Mutating a minibinder against an archaeal ribose-5-phosphate isomerase

Target, ribose-5-phosphate isomerase from Archaea: MEKEVSTIFLASDHAGFALKEKIKDYLILKGYTIFDFGPFKFNKDDDYSDYAFNVAEKVVKSKDCLGVLICGSAAGMCIAANKVSGARAIAAYDSCISKLAREYNNANILCLSSRFISEDKNKKILDAFLKARFSNAERHKRRINKIEVYEKKHG

Starting binder: DEEEEREILVKLQRALNPLLRANGDRIIDTRYRAEGLGKAEREALLKTPKREERMILRIVRAVNRRLRRHIHQ

This is the structural model for those sequences.
Amino acid sequence: MEKEVSTIFLASDHAGFALKEKIKDYLILKGYTIFDFGPFKFNKDDDYSDYAFNVAEKVVKSKDCLGVLICGSAAGMCIAANKVSGARAIAAYDSCISKLAREYNNANILCLSSRFISEDKNKKILDAFLKARFSNAERHKRRINKIEVYEKKHG
Amino acid sequence: DEEEEREILVKLQRALNPLLRANGDRIIDTRYRAEGLGKAEREALLKTPKREERMILRIVRAVNRRLRRHIHQ
Repeated sequence: MEKEVSTIFLASDHAGFALKEKIKDYLILKGYTIFDFGPFKFNKDDDYSDYAFNVAEKVVKSKDCLGVLICGSAAGMCIAANKVSGARAIAAYDSCISKLAREYNNANILCLSSRFISEDKNKKILDAFLKARFSNAERHKRRINKIEVYEKKHG
Repeated sequence: DEEEEREILVKLQRALNPLLRANGDRIIDTRYRAEGLGKAEREALLKTPKREERMILRIVRAVNRRLRRHIHQ
């Protein structure tokens, strides 16, 4: 099966470490190229923003890629990733929201919760995110462009 | 055979990940340490780690193209 998105930039913090390793294996089996920014062993003292910045910076400069970030609630990863100009991160707790974020908002980073969402449900959320495509509707492009203009003025 | 090649390619991806992370950390650290410098000086300091980034990503992309041939063509 050929997929338009071929590359996933992946990271977690300590809270998401176990899930990240399972998601990585899952995605490799599905044929994605995985760039894993860590952690590579459990580290309770890590800071989620460092991982989020690494992933987001690669996503915004790369083609045919998406980012996946995992922490306890997904909120911190999402907040940090969205500070990178061009990043459009979403914390998604169900597959419908992850699909719509891709289709309507051209989200390029998915943030998953290891604490509140089961592994199986996170895989469904992830699958919906990866299968969906940006609609290219003019109203959605216009709204996204306003964000991009704001970033240029204030970045 | 195809399965053996696939397993080798997966191992290669996993070996590259720590290298990519170290490069990413270096870029972020370099930007932090260059925060008082002029734009030209900052760009000069980032030249080498960004070149390394491009090389690493190019290698991983080549691995991805080869791996995709083994996934449901």

All structures and outcomes described here come from computation, and none has been measured in an experiment.

The first candidate carries I28→V + R61→E and is a poorer predicted binder than the starting design. It trims a methyl group from the binder's first helix and reverses a charge on the second. Neither design settles into a reliable position on the target, so there are no contacts to explain the difference. The starting design remains the template, the best design so far and the one on which the next mutations are made.

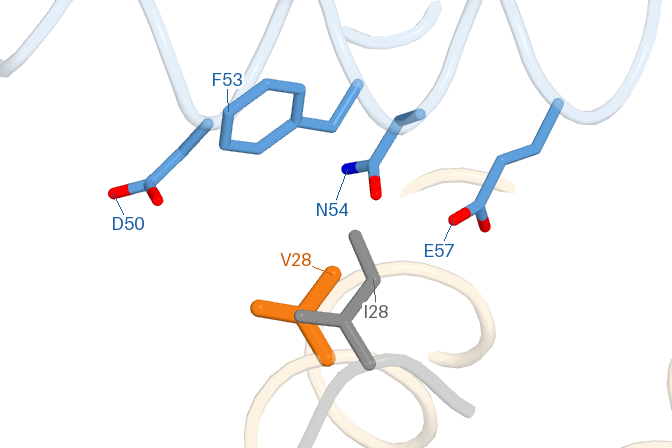
Binder mutation I28→V near target D50, F53, N54 and E57, with the old side chain in gray, the new one in orange and target residues in blue. The close-ups each come from a single predicted structure, whose polar contacts are dashed; a bond that most other predictions lack is treated as absent in the text.

P18→M, on its own, is disfavored by the calculation. Replacing a proline inside a helix restores a backbone hydrogen bond and usually steadies the fold, but the model still cannot place the binder with confidence. The cause of the decline is unclear, and the mutation is set aside.

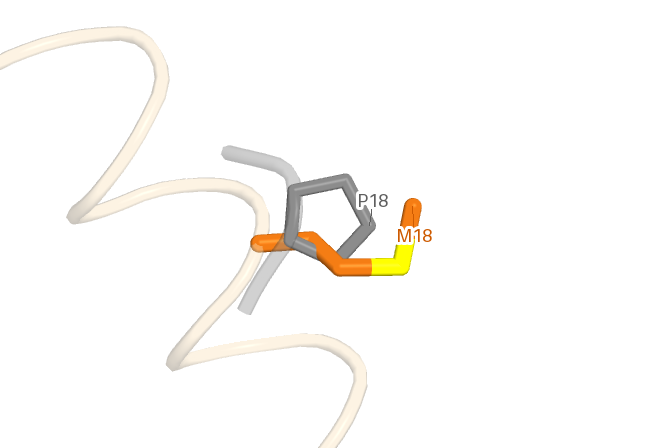
Binder mutation P18→M, with the old binder laid onto the new pose and no target residue near enough to draw.

With D25→T + I71→M, the candidate is less likely to bind, by the model. The first helix loses a negative charge, and the end of the second exchanges a branched hydrophobic side chain for a flexible one. The binding mode stays undefined, so neither change can be tied to a contact, and the template is unchanged.

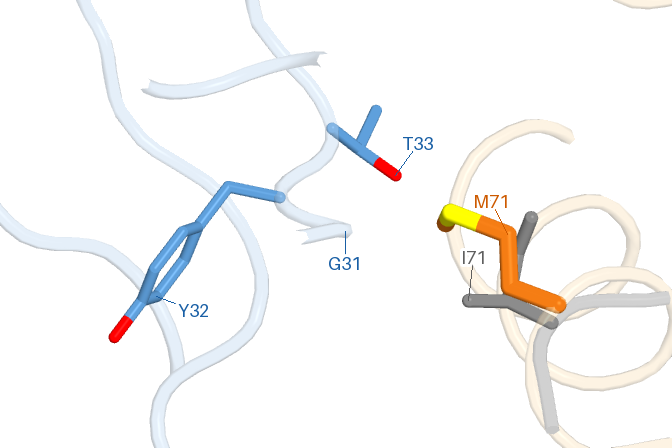
Binder mutation I71→M near target G31, Y32 and T33, with the old binder laid onto the new pose.

R21→A + P49→L leaves predicted binding about where it was. Alanine and leucine both suit helices, but that is not enough to produce a dependable pose. The pair is not carried forward.

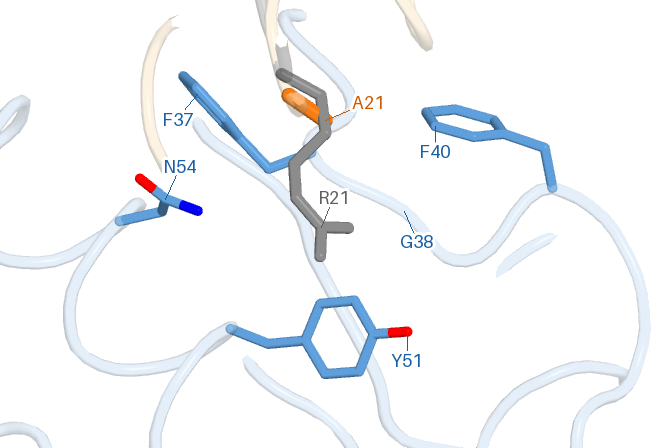
Binder mutation R21→A beside target F37, G38, F40, Y51 and N54.

The next candidate, R61→A, is a better predicted binder. A defined pose now appears, with binder A61 lightly brushing T33 and F35 on a strand of the target. A plausible inference is that arginine is too long for this spot and that a small side chain lets the second helix lie close to the strand. The glutamate tried here earlier is also longer than alanine, although it came with another mutation. This candidate becomes the template.

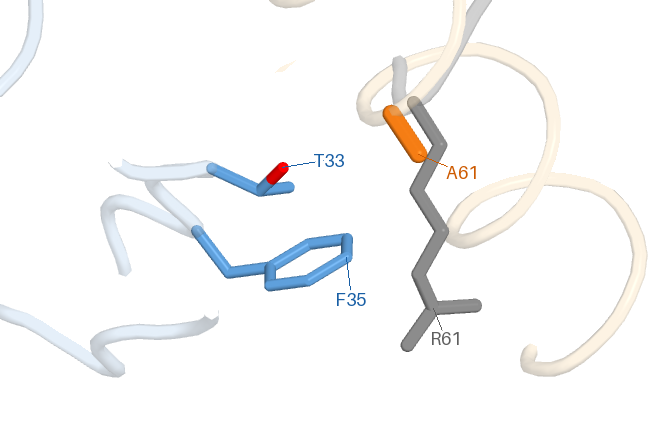
Binder mutation R61→A next to target T33 and F35, with the old binder laid onto the new pose.

Q13→D + L57→M is expected to enhance affinity by a large margin. Binder Q13 only grazed target K24 and I28, whereas D13 forms a salt bridge with that lysine. Binder L57 rested on target F35, and the longer, more pliable M57 reaches both F35 and F9, pairing a sulfur-containing side chain with two aromatic rings.

Elsewhere, binder N17 gains a hydrogen bond to the backbone of target D36, and binder K50 no longer sits near the like charge of target K61. Binder R68 loses a hydrogen bond to target T33, and binder I71 leaves target I28. Both mutations make chemical sense, but their shares of the gain cannot be separated. Both enter the template.

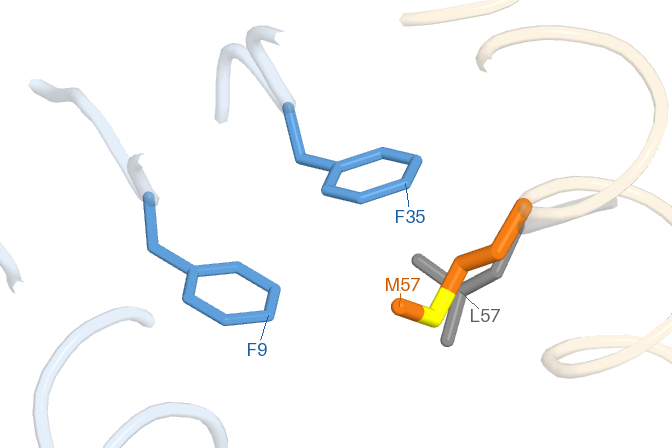
Binder mutation L57→M with target F9 and F35.

The calculation favors P18→M + H72→N. Binder position 18 lies against F40, in a target loop, as either proline or methionine, and binder R14 now joins it on that ring. Near the binder's C terminus, H72 had a hydrogen bond to the backbone of target L29, while N72 makes no lasting contact. A more regular first helix may present its side chains to F40 better, though the pair leaves the credit uncertain. P18→M was disfavored alone in a binder with no settled pose, so its effect may depend on context. Both mutations are kept.

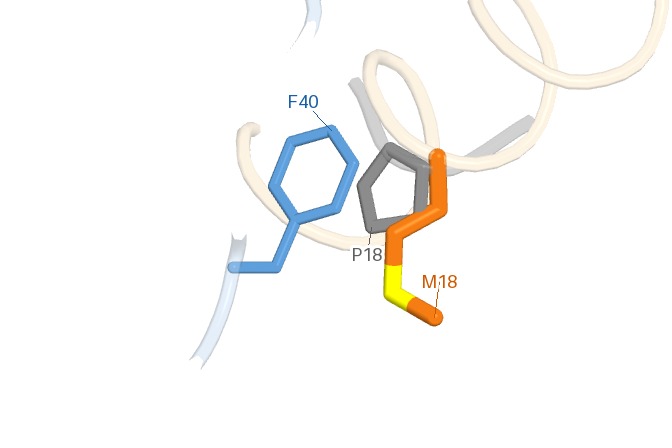
Binder mutation P18→M against target F40.

G24→A + N64→D gives a poorer predicted binder. Binder G24 made only glancing contact with target N54 and K58, and A24 packs against target F37 instead. Binder D64 retains the hydrogen bond that asparagine made to the backbone of target I34 and adds contact with target I28. Meanwhile the binder's own I28 comes away from target F53 and E57. That loss could matter, as could placing a charge beside a hydrophobic side chain, where it is hard to solvate. The template stays as it is.

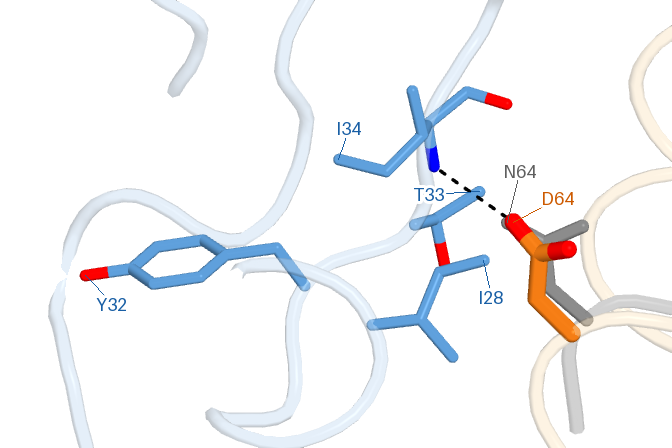
Binder mutation N64→D among target I28, Y32, T33 and I34.

D13→E + E53→D has no clear effect on predicted affinity. One acid grows by a carbon and the other shrinks by one, and both salt bridges survive, binder 13 to target K24 and binder 53 to target K58. Binder E13 adds packing on K24 but approaches the negative charge of target D36, while binder D53 gives up packing on K58. The flexible lysines seem to accept either length of acid, or small effects may cancel. Neither mutation is adopted.

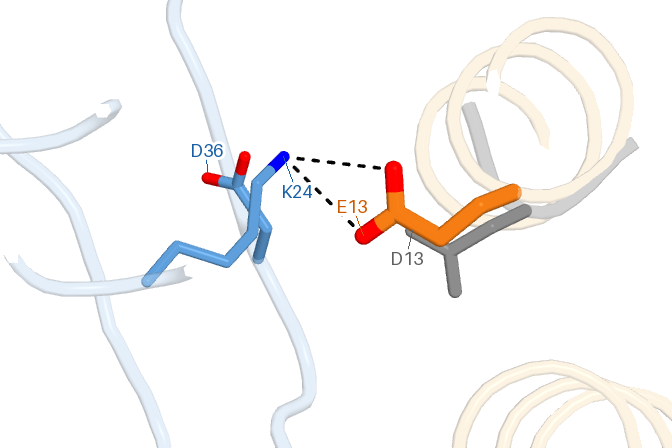
Binder mutation D13→E with target K24 and D36.

For R14→I + N17→T, the model makes binding far less likely. In the template, binder R14 forms a salt bridge with target E21, packs on target F40 and hydrogen bonds to its backbone, and I14 holds none of these contacts. Binder N17 bonds to the backbone of target D36 and packs on D36 and F40. The shorter T17 still touches D36 but bonds to target K24 instead.

The pose shifts as well. Binder L20 gains contact with target D36, and binder R21 loses its hold on target F37 and Y51, moving to a salt bridge with target E21 that brings it near the positive charge of target K20. The likely cost is the loss of several anchors around the F37 to F40 loop, and two beta-branched residues may also weaken the helix. The candidate is discarded.

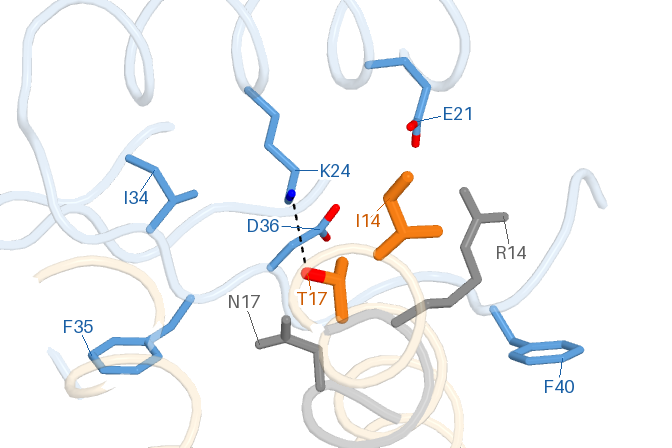
Binder mutations R14→I and N17→T with target E21, K24, I34, F35, D36 and F40.

The single mutation V60→F is expected to reduce affinity sharply. Binder V60 packs on target F35, and with phenylalanine in its place the model finds no reliable pose at all. Two aromatic rings can pair well when there is room, but the space between this helix and the target strand appears to fit only a compact side chain. The template keeps its valine.

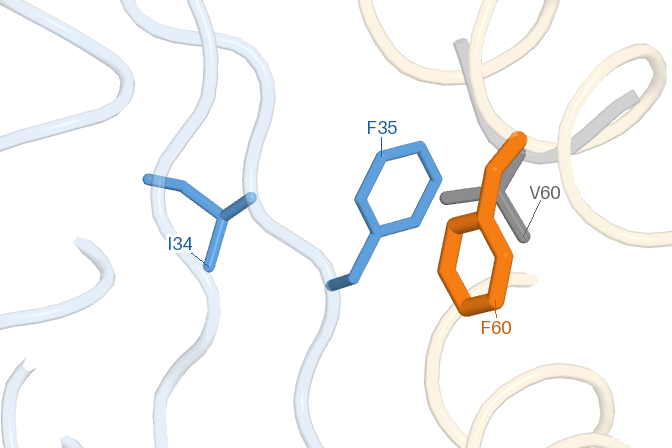
Binder mutation V60→F near target I34 and F35, with the variant laid onto the earlier design's pose.

A candidate with R68→H + I71→M is more likely to bind, by the model. Binder R68 packed on target I28 and G31 and bonded to the backbone of G31 and Y32. H68 stays against G31 but bonds to the backbone of target I28 and L29, at the end of a helix, where carbonyl groups are typically free to accept hydrogen bonds. Binder I71 touched only target L29, whereas M71 spreads across target D25, I28 and L29. Binder N72 also gains a bond to the L29 backbone.

Together these changes appear to fit the binder's tail more closely around the end of the target helix, though neither mutation is tested alone. I71→M was part of a disfavored pair earlier, when there was no defined interface for it to join. This candidate is the new template.

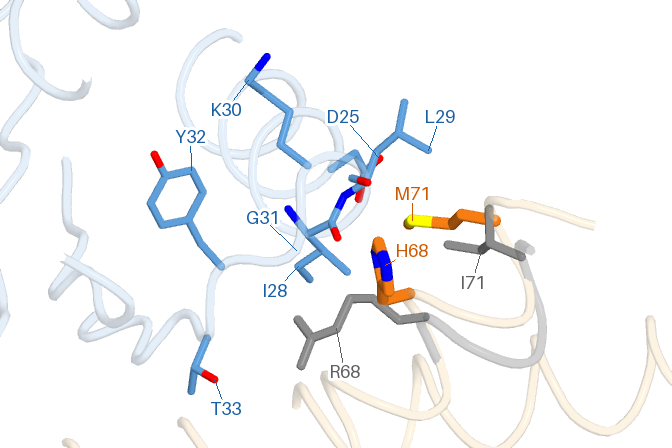
Binder mutations R68→H and I71→M along target D25, I28, L29, K30, G31, Y32 and T33.

D25→T + K50→D is disfavored by the calculation. Binder position 25 hydrogen bonds to target N54 with either side chain, and binder position 50 has no steady partner before or after, so the contacts do not explain the result. Threonine's weaker preference for helices, or the altered charge pattern, may contribute. Both mutations are dropped.

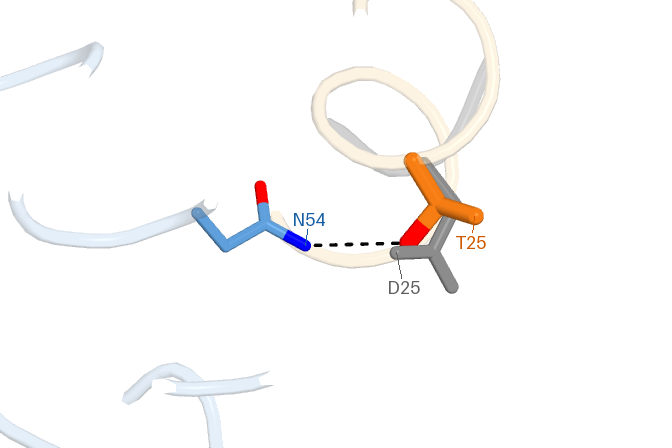
Binder mutation D25→T facing target N54.

Predicted binding is essentially unchanged by G24→A + I27→Q. Binder A24 again trades glycine's faint contacts with target N54 and K58 for packing on target F37, and binder Q27 just reaches target K58, where isoleucine had no stable contact. Binder L67 gains packing on target I28, and binder H68 a bond to the backbone of target G31. Against this, binder I28 loses target F53, N54 and E57.

Both candidates with A24 loosen binder I28, which suggests that the added methyl group nudges this stretch of helix. Here the gains may offset that loss, and the template is retained.

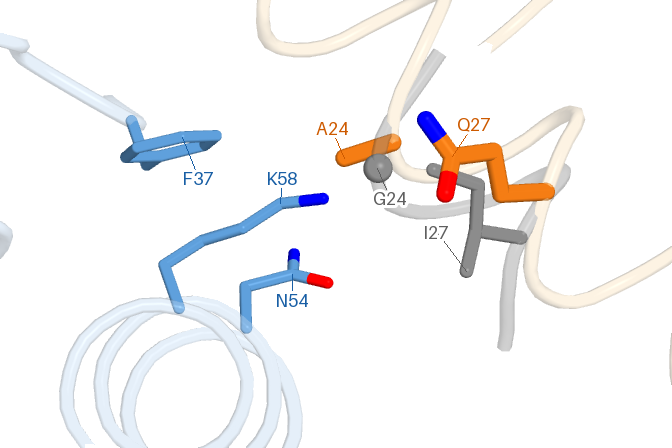
Binder mutations G24→A and I27→Q near target F37, N54 and K58.

R14→L yields neither a better nor a poorer predicted binder. In the current template, the only contact of binder R14 is packing on target F40, which leucine also supplies. The arginine's charge therefore seems dispensable in this setting. The earlier steep decline with R14→I + N17→T may owe more to N17→T or to isoleucine's shape, though the template differed then. R14 stays.

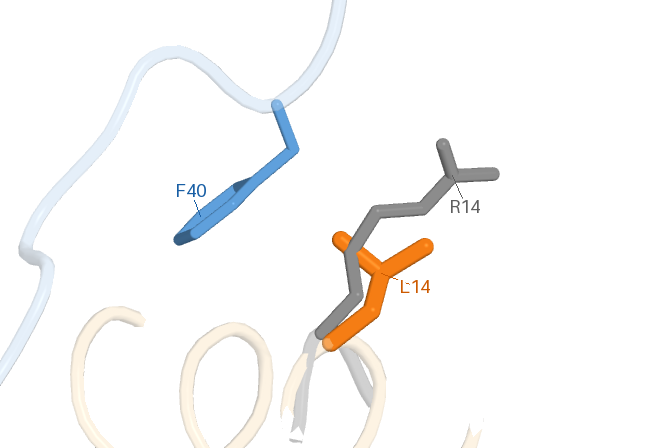
Binder mutation R14→L against target F40.

R14→L + D25→Y is a much poorer predicted binder. The pose becomes unreliable, and with it go the packing of binder 14 on target F40 and the hydrogen bond from binder D25 to target N54. Because R14→L alone made little difference on this same template, the evidence points to D25→Y. Aspartate and threonine both manage the bond to N54, whereas tyrosine is probably too bulky to fit against the target helix. The pair is not kept.

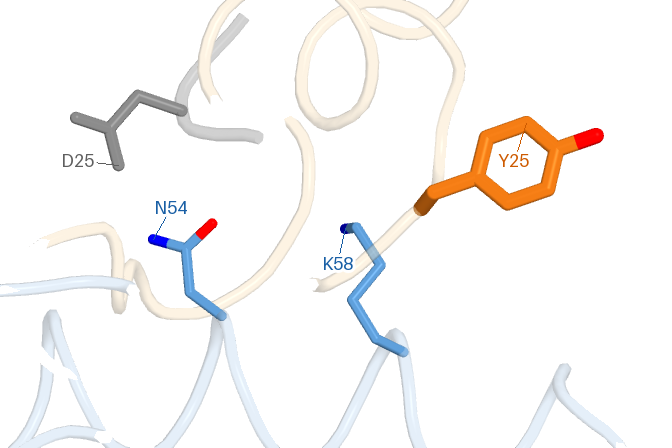
Binder mutation D25→Y near target N54 and K58, with the variant laid onto the earlier design's pose.

The best design overall is the template carrying Q13→D + P18→M + L57→M + R61→A + R68→H + I71→M + H72→N. It is a far better predicted binder than the starting design, and its interface is modelled with confidence.

Final binder: DEEEEREILVKLDRALNMLLRANGDRIIDTRYRAEGLGKAEREALLKTPKREERMIMRIVAAVNRRLHRHMNQ

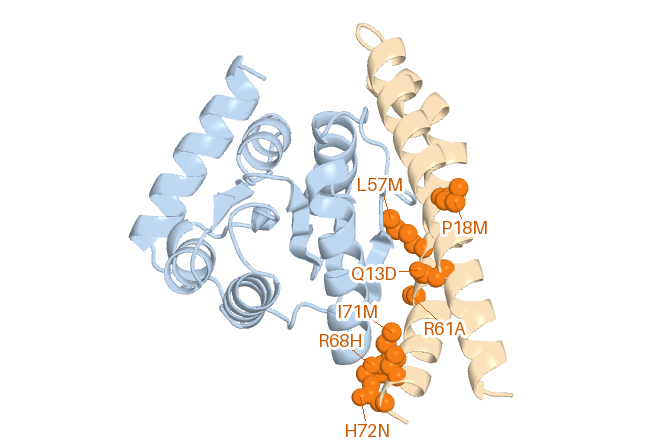
The whole final complex, with the target in pale blue, the binder in pale orange and the side chains that differ from the start as orange spheres.

Against this target, the predictions favor close coverage of its aromatic residues by side chains of the right size. Target F35 takes binder L20, a compact V60 and a flexible M57 that also reaches target F9, with a small residue at binder 61 alongside. Target F40 takes binder M18 and either arginine or leucine at binder 14. Binder N17 and R21 secure the same region through hydrogen bonds to the backbone of target D36 and F37, and R21 also packs on target F37, F40 and Y51.

Around that core, the favored designs place acids at binder 13 and 53 opposite target K24 and K58, and a short polar residue, best represented by aspartate, at binder 25 opposite target N54. Binder I28 packs on target F53, N54 and E57, and binder R31 pairs with E57 despite the nearby charge of target K61. Along the second helix, binder N64, H68 and N72 bond to the backbone of target I34, I28 and L29, while binder M71 covers target D25, I28 and L29.

The predictions argue most clearly against large aromatic residues at binder 25 and 60, arginine at binder 61, and replacing binder 14 and 17 together with beta-branched residues. They also give no reward for added contacts that come at the expense of existing ones.